# Trials of a Nanobody Against a DUF4936 Domain-Containing Protein

Target, a DUF4936 domain-containing protein from Pseudomonadota: MPCSYYIYYRVAPDKVEDCGPKIRELLAAVEKKTGITGRLLRKRGEPLLWMEVYEHVRDEAQFEWEVADIADQLKVKECLEADTTRHVECFETNA

Starting nanobody, numbered sequentially from its first residue: QVQLQESGGGLVQAGGSLRLSCAASGTIIRINGLGWYRQAPGKERELVAGIISRGSIYYADSVKGRFTISRDNAKNTVYLQMNSLKPEDTAVYYCAVREPTGRYSVDWDVYWGQGTQVTVSS

Predicted starting complex, target first:
Amino acid sequence: MPCSYYIYYRVAPDKVEDCGPKIRELLAAVEKKTGITGRLLRKRGEPLLWMEVYEHVRDEAQFEWEVADIADQLKVKECLEADTTRHVECFETNA
Amino acid sequence: QVQLQESGGGLVQAGGSLRLSCAASGTIIRINGLGWYRQAPGKERELVAGIISRGSIYYADSVKGRFTISRDNAKNTVYLQMNSLKPEDTAVYYCAVREPTGRYSVDWDVYWGQGTQVTVSS
């Protein structure tokens, strides 16, 4: 059963302008390597809380390796709130 | 800190085989993910094979059926058996090991080896 990945985190207030382009580049690179088109969302009322959504991932090993590798290459962690990480939840379709 | 030492690269004729090894040493607590990447001159680094802690294995389409990733937990060593080698497999091969940053984090600390050259002549 394919899994959908929901990756969420808080962006440092002074890094918002730097982070947007980095995440858009991350989405593009992930799509190029895995074929999975991602979306970037921002929580209404909490503009520093962002979410990446990647739906129907069949090859979890490829996805997990690639998304982490690309995020590291792009230094995505540098725009996150200090001492935080990108949280992930994986949901499958409820038949 | 994890330190990685690759070995087993070299020059081989097309159709031949090589077995790459990646020995992890130093202060090792737990290896959670194991992968092999390769990079040819002028090309982007690509994931060739990877294992995640849940046991799922990925192989790039270009190597499926020819390459096999495996591990020896007792020796903290990961292997890449490469059979039926082709000139397009020529690249520097890098071992990558990940250490978890948290149970529900998509990010990880990644340790890279120095790389080992594989050259396949026709």

Every structure and every outcome below comes from computation, not from a laboratory measurement, so whether any of these designs really binds is unknown.

## Trial 1: G33F

The starting nanobody is the first reference, the design each change is compared with. G33 sits in the binder's CDR1 and makes only slight contact with W65, a tryptophan on a target helix. The change replaces a residue that has no side chain with a large aromatic one.

G33F is predicted to bind far more weakly than the reference, which stays as it is. The model finds no reliable placement for F33. A likely reason is size: a phenylalanine needs room that a glycine does not.

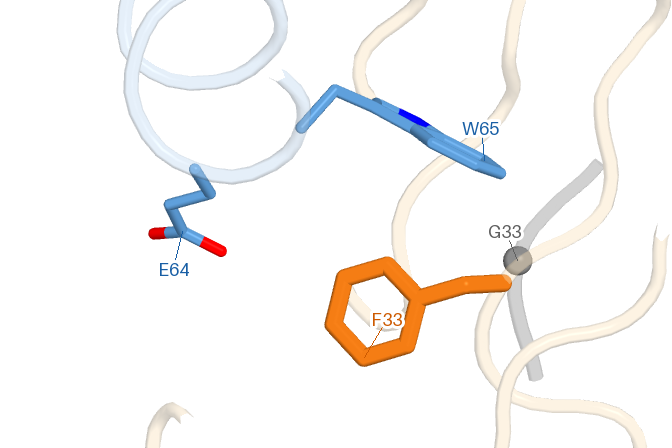
Close-up of G33F, with the old side chain in gray, the new one in orange and target residues E64 and W65 in blue. In every panel, a dashed line is a polar contact in that particular model; the text goes by what most predictions agree on, which may be fewer bonds.

## Trial 2: G50M and W108I

Two changes are made together. G50, in CDR2, lightly touches the target's A61 and W65. W108, in CDR3, brushes against E64 on the same target helix. One change adds a long, flexible side chain, and the other swaps a broad aromatic for a smaller aliphatic.

Predicted affinity decreases by a large margin, and the reference is kept. Neither M50 nor I108 settles into a dependable position in the model. Adding bulk at 50 and losing the aromatic ring at 108 could each contribute, but the pair cannot be separated.

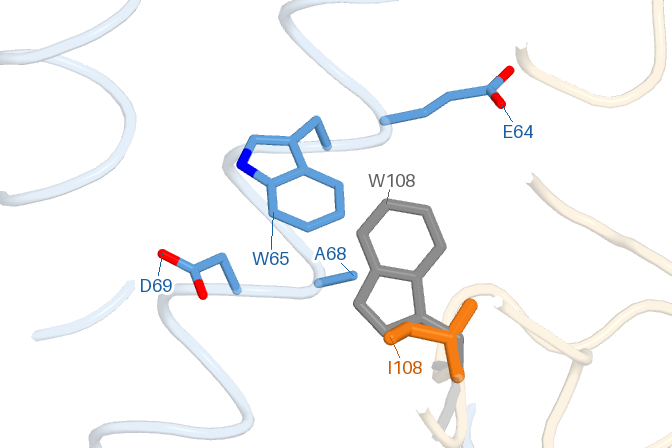
Close-up of W108I, with target residues E64, W65, A68 and D69.

## Trial 3: I57Y and V106A

I57, in CDR2, makes marginal contact with the target's A61. V106, in CDR3, does more: it packs against I7, R86 and V88, and its backbone pairs with the backbone of R86. The first change brings in a larger, polar aromatic, and the second trims a side chain.

The pair is predicted to bind more weakly than the reference, which remains in place. A106 keeps all the contacts listed for V106, while Y57 finds no lasting contact with the target. Elsewhere, the binder's R45 loses its salt bridge with D69, R54 loses one with E64, and Y58 no longer packs on A61. The lost charge pairs probably matter, though the model does not show which change causes them.

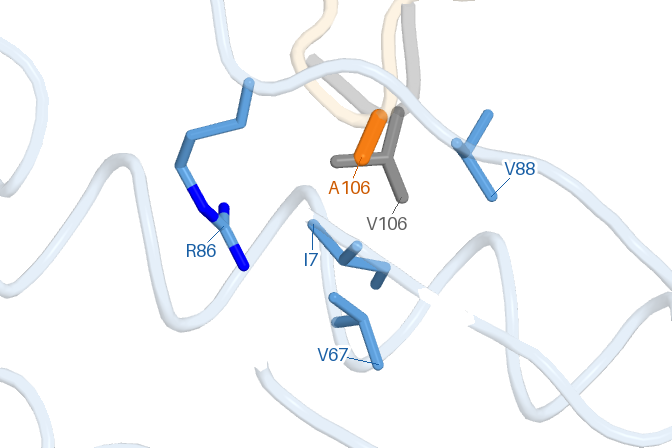
Close-up of V106A, with target residues I7, V67, R86 and V88.

## Trial 4: L34I and Y58F

L34, in CDR1, lightly touches W65. Y58, in CDR2, packs against D59, A61 and Q62 of the target. The first change only reshapes an aliphatic side chain, while the second removes a hydroxyl and keeps the ring.

Predicted binding is about the same, so the reference does not change. I34 still grazes W65, and F58 packs on the same three residues as the tyrosine did. S105 of the binder gains a hydrogen bond to the backbone of R86, and W108 now packs on E64. The unchanged packing at 58 suggests that the ring does most of the work there, and the hydroxyl little.

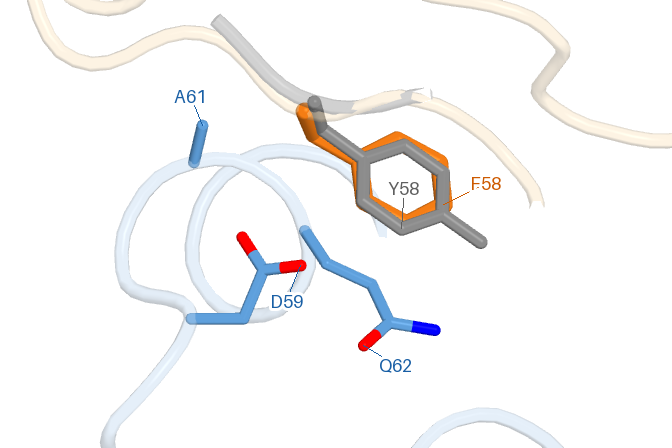
Close-up of Y58F, with target residues D59, A61 and Q62.

## Trial 5: I57W

This change returns to I57, which meets the target only through a slight touch on A61, and tests the largest aromatic side chain there, with nothing else altered.

I57W is predicted to diminish binding, and the reference stands. The model cannot place W57 with any certainty. Tryptophan is much bulkier than isoleucine, and this site may not have the space for it.

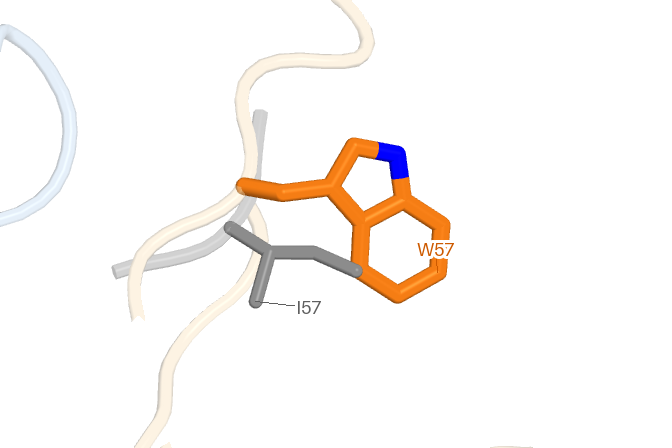
Close-up of I57W, where no target residue is close enough to be drawn.

## Trial 6: G35R

G35 lies in CDR1 and barely reaches W65. The change puts a long, positively charged side chain where there was none.

Predicted affinity decreases greatly, and the reference is retained. No trustworthy position emerges for R35, so nothing suggests that its charge finds an acidic partner on the target. Its size is the simplest explanation.

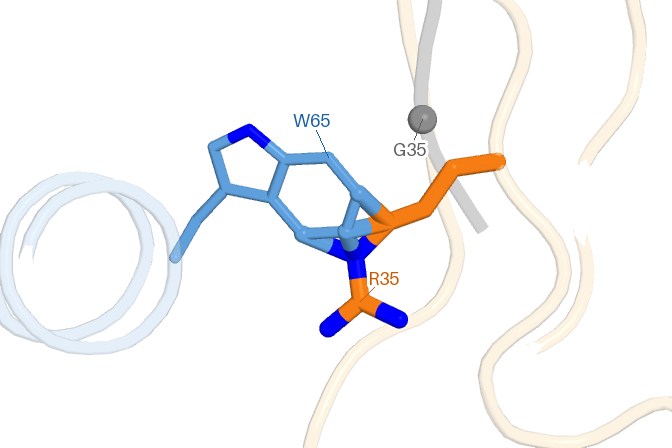
Close-up of G35R, with target residue W65.

## Trial 7: L34P and I52L

L34 again makes its light contact with W65. I52, in CDR2, is more deeply engaged, packing on E60, A61 and E64 of the target helix. Proline restricts the backbone, while leucine is the same size as isoleucine but branches differently.

Together these changes are predicted to bind more weakly, and the reference is unchanged. Neither new residue is placed reliably. Proline's rigidity may disturb the loop, but I52L changes a real packing contact at the same time, so the cause stays open.

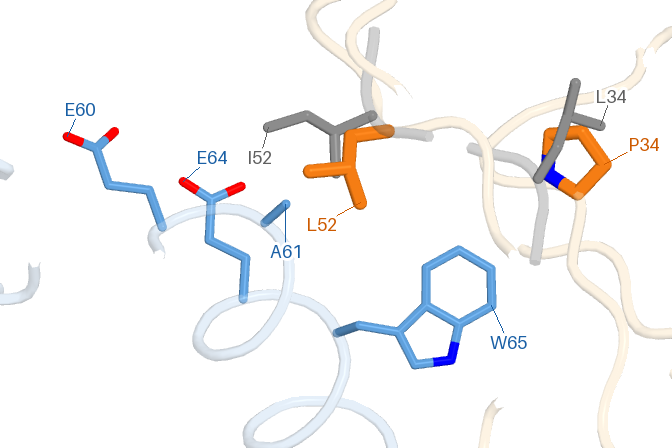
Close-up of I52L and L34P, with target residues E60, A61, E64 and W65.

## Trial 8: L34Y

Here L34, with its slight touch on W65, is changed alone. Tyrosine is larger, aromatic and partly polar.

The outcome is level with the reference, which is kept. Y34 touches W65 as lightly as the leucine did, and S105 gains a hydrogen bond to the backbone of R86. With so little contact before or after, the side chain at 34 probably has little influence here.

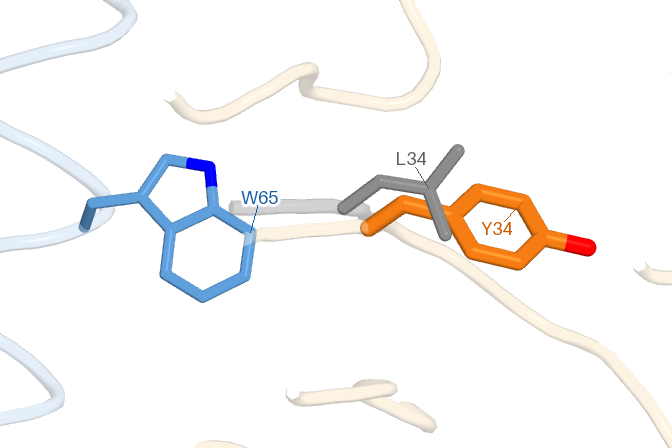
Close-up of L34Y, with target residue W65.

## Trial 9: G35M and S56D

G35 makes its small contact with W65, and S56, in CDR2, just meets A61. One change adds a long nonpolar side chain, and the other adds a negative charge.

The double change is predicted to bind far more weakly than the reference, which is not replaced. Neither M35 nor D56 takes up a dependable position. Bulk at 35 may be harmful, and so may a negative charge near the acidic residues E60 and E64, but this trial cannot say how much each contributes.

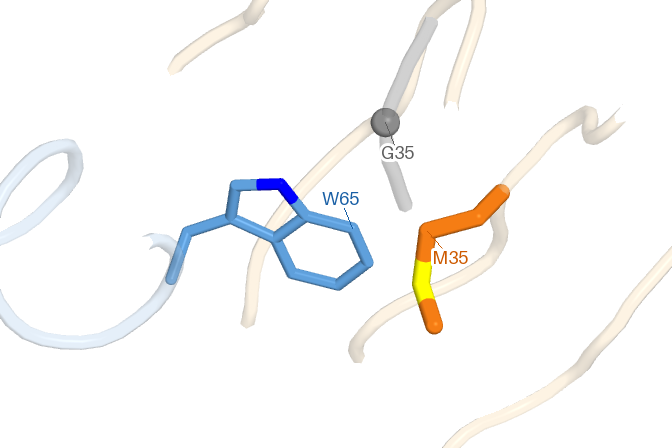
Close-up of G35M, with target residue W65.

## Trial 10: R98L

R98, in CDR3, lies near E64 and W65 but contacts both only weakly and forms no salt bridge. Leucine replaces its long charged side chain with a compact nonpolar one.

R98L is predicted to bind far more tightly, and it is carried forward as the new reference. L98 packs on W65. Elsewhere, N32 gains a hydrogen bond to E64, Y37 one to the backbone of W65, and D107 one to T85. In exchange, Y58 loses its packing on D59, Y104 its backbone pairing with V88, and S105 its hydrogen bond to T85. A nonpolar side chain probably suits the large aromatic surface of W65 better than an unpaired charge.

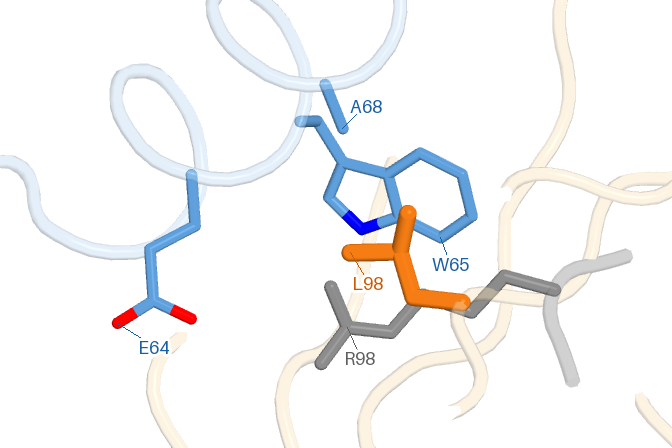
Close-up of R98L, with target residues E64, W65 and A68.

## Trial 11: Y58M

In the current reference, Y58 packs on A61 and Q62. This change takes away the aromatic ring and leaves a flexible, nonpolar chain.

Predicted affinity drops sharply, so the R98L design remains the reference. The whole binder shifts on the target, and M58 now packs on Q62, W65 and E66. Y37 trades its hydrogen bond to the backbone of W65 for one to D69, I52 gains packing on W65, and Y104 pairs with the backbone of V88. The hydrogen bond from N32 to E64 and the salt bridge between R45 and D69 are both lost. Methionine seems unable to stand in for the ring that holds this edge of the interface.

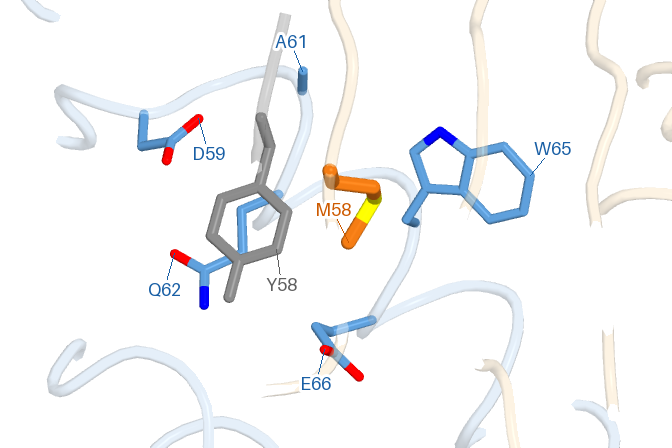
Close-up of Y58M, with target residues D59, A61, Q62, W65 and E66.

## Trial 12: L34F

L34 still only skims W65. Phenylalanine offers a larger, fully nonpolar ring.

This change is predicted to leave binding about where it was, and the reference holds. The backbone of F34 now hydrogen-bonds to W65, but that does not translate into a predicted gain. The contacts do not explain why.

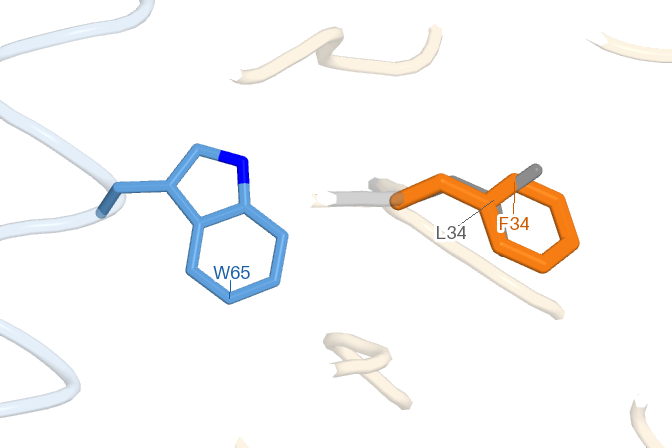
Close-up of L34F, with target residue W65.

## Trial 13: N32D and Y104S

N32, in CDR1, hydrogen-bonds to E64. Y104, in CDR3, makes slight contact with H87 on a target strand. The first change introduces a negative charge facing an acidic residue, and the second removes a large ring.

Predicted binding is again much the same, and the reference is kept. Neither D32 nor S104 holds a lasting contact, and W108 no longer packs on Y5. Two acids would be expected to repel, yet the prediction hardly moves, which suggests that the N32 hydrogen bond contributes little.

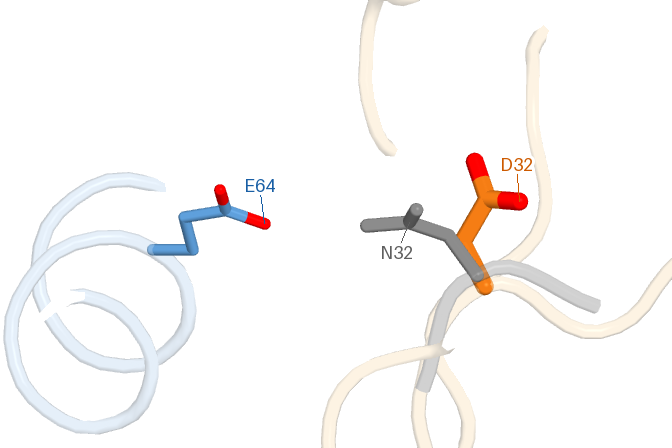
Close-up of N32D, with target residue E64.

## Trial 14: R54K

R54, in CDR2, forms salt bridges with E60 and E64 and a hydrogen bond to Y5. Lysine keeps the positive charge on a different end group.

The change makes no clear difference to predicted affinity, and the reference stays. K54 keeps the salt bridge with E60 but not the contacts with E64 and Y5, and D107 loses its hydrogen bond to T85. The retained positive charge may be what matters most here.

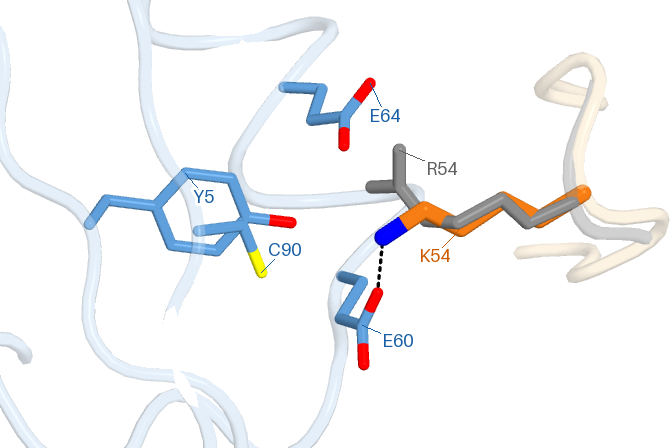
Close-up of R54K, with target residues Y5, E60, E64 and C90.

## Trial 15: V106T

In the current reference, V106 touches V88 only lightly. Threonine is close to valine in size but carries a hydroxyl group.

V106T is predicted to boost binding, and it joins R98L in the new reference. The side chain of T106 hydrogen-bonds to the backbone of V88 and also packs on that residue. T101 gains packing on T85, while N32 loses its hydrogen bond to E64 and D107 its own to T85. The likely advantage is a polar group added without giving up valine's size.

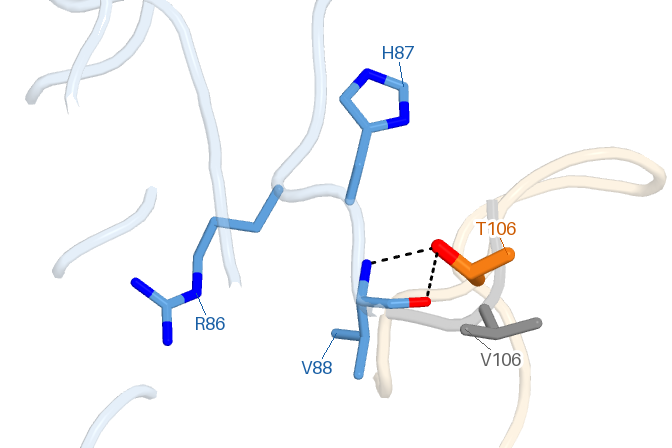
Close-up of V106T, with target residues R86, H87 and V88.

## Trial 16: L34M and I57T

L34 and I57 keep their familiar light contacts, with W65 and A61 respectively. Methionine is a flexible nonpolar replacement, and threonine is smaller and more polar than isoleucine.

The pair is predicted to bind far more weakly, and the reference is not updated. Both new residues still touch the target lightly, T57 reaching D59 as well as A61. The losses lie elsewhere: E44 gives up its salt bridge with K33, and S56 its hydrogen bond to the backbone of A61. These may account for part of the drop, but not obviously for its size.

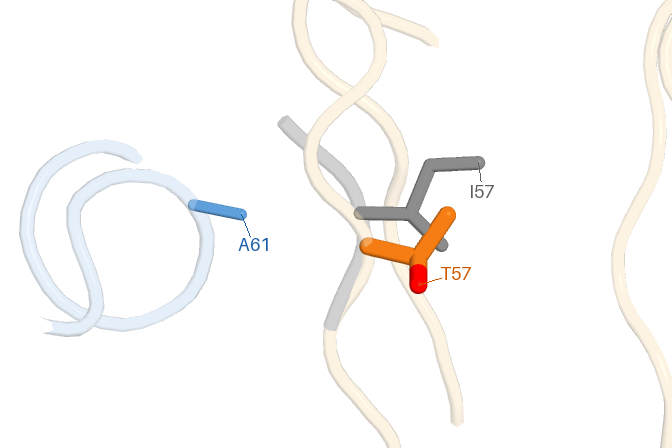
Close-up of I57T, with target residue A61.

## Trial 17: E99L and V110I

E99, in CDR3, has no lasting contact with the target. V110, also in CDR3, packs on A68 of the target helix. One change swaps a negative charge for a nonpolar side chain, and the other slightly enlarges an aliphatic one.

Together they are predicted to bind more tightly than the reference, and both are carried forward. I110 packs on W65, A68, D69 and D72, whereas L99 still has no steady contact, and D107 no longer packs on R86. The larger side chain at 110 plausibly helps by covering more of the helix, but E99L was not tested alone and its share is unknown.

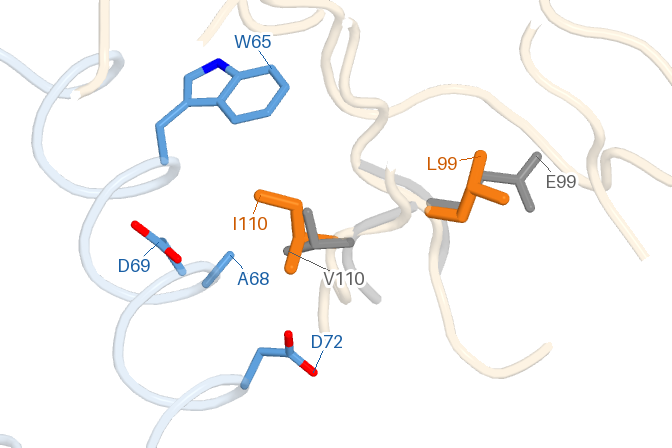
Close-up of V110I and E99L, with target residues W65, A68, D69 and D72.

## The final design

The last reference is the best design overall. It carries R98L, E99L, V106T and V110I, and is predicted to bind far more tightly than the starting nanobody.

Final design: QVQLQESGGGLVQAGGSLRLSCAASGTIIRINGLGWYRQAPGKERELVAGIISRGSIYYADSVKGRFTISRDNAKNTVYLQMNSLKPEDTAVYYCAVLLPTGRYSTDWDIYWGQGTQVTVSS

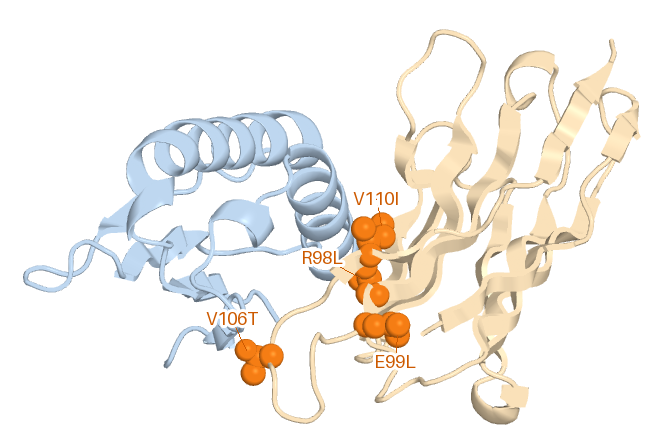
The whole final complex, with the target in pale blue, the binder in pale orange and the side chains that differ from the start as orange spheres.

## What this target wants from a binder

The interface centers on W65 and the helix around it. The predictions favor nonpolar side chains here: L98 and A96 rest on W65, I110 spreads from W65 to D72, and L47 packs on W65 and E66. R98L is the clearest case, because it was tested alone. The case for I110 is weaker, since it arrived with E99L.

The same helix is rich in acids, which calls for positive charge at the rim. R45 pairs with D69, and R54 with E60 and E64. Lysine at 54 is predicted to do about as well as arginine.

Position 58 favors an aromatic ring. Phenylalanine, tested alongside L34I, holds level, while methionine alone is costly. On the target's V88 strand, a small side chain with a hydroxyl works well at 106, where threonine is predicted to beat valine.

Other positions call for restraint. Large side chains at G33 and G35 are best avoided, as F33 and R35 each do badly alone. G50M also appears in a poor design, but only together with W108I. I57 is best left alone: tryptophan by itself weakens predicted binding, and tyrosine and threonine appear only in weaker pairs. Position 34 is more forgiving. Tyrosine and phenylalanine are neutral there, as is isoleucine paired with Y58F, while proline and methionine were tried only in pairs that did worse.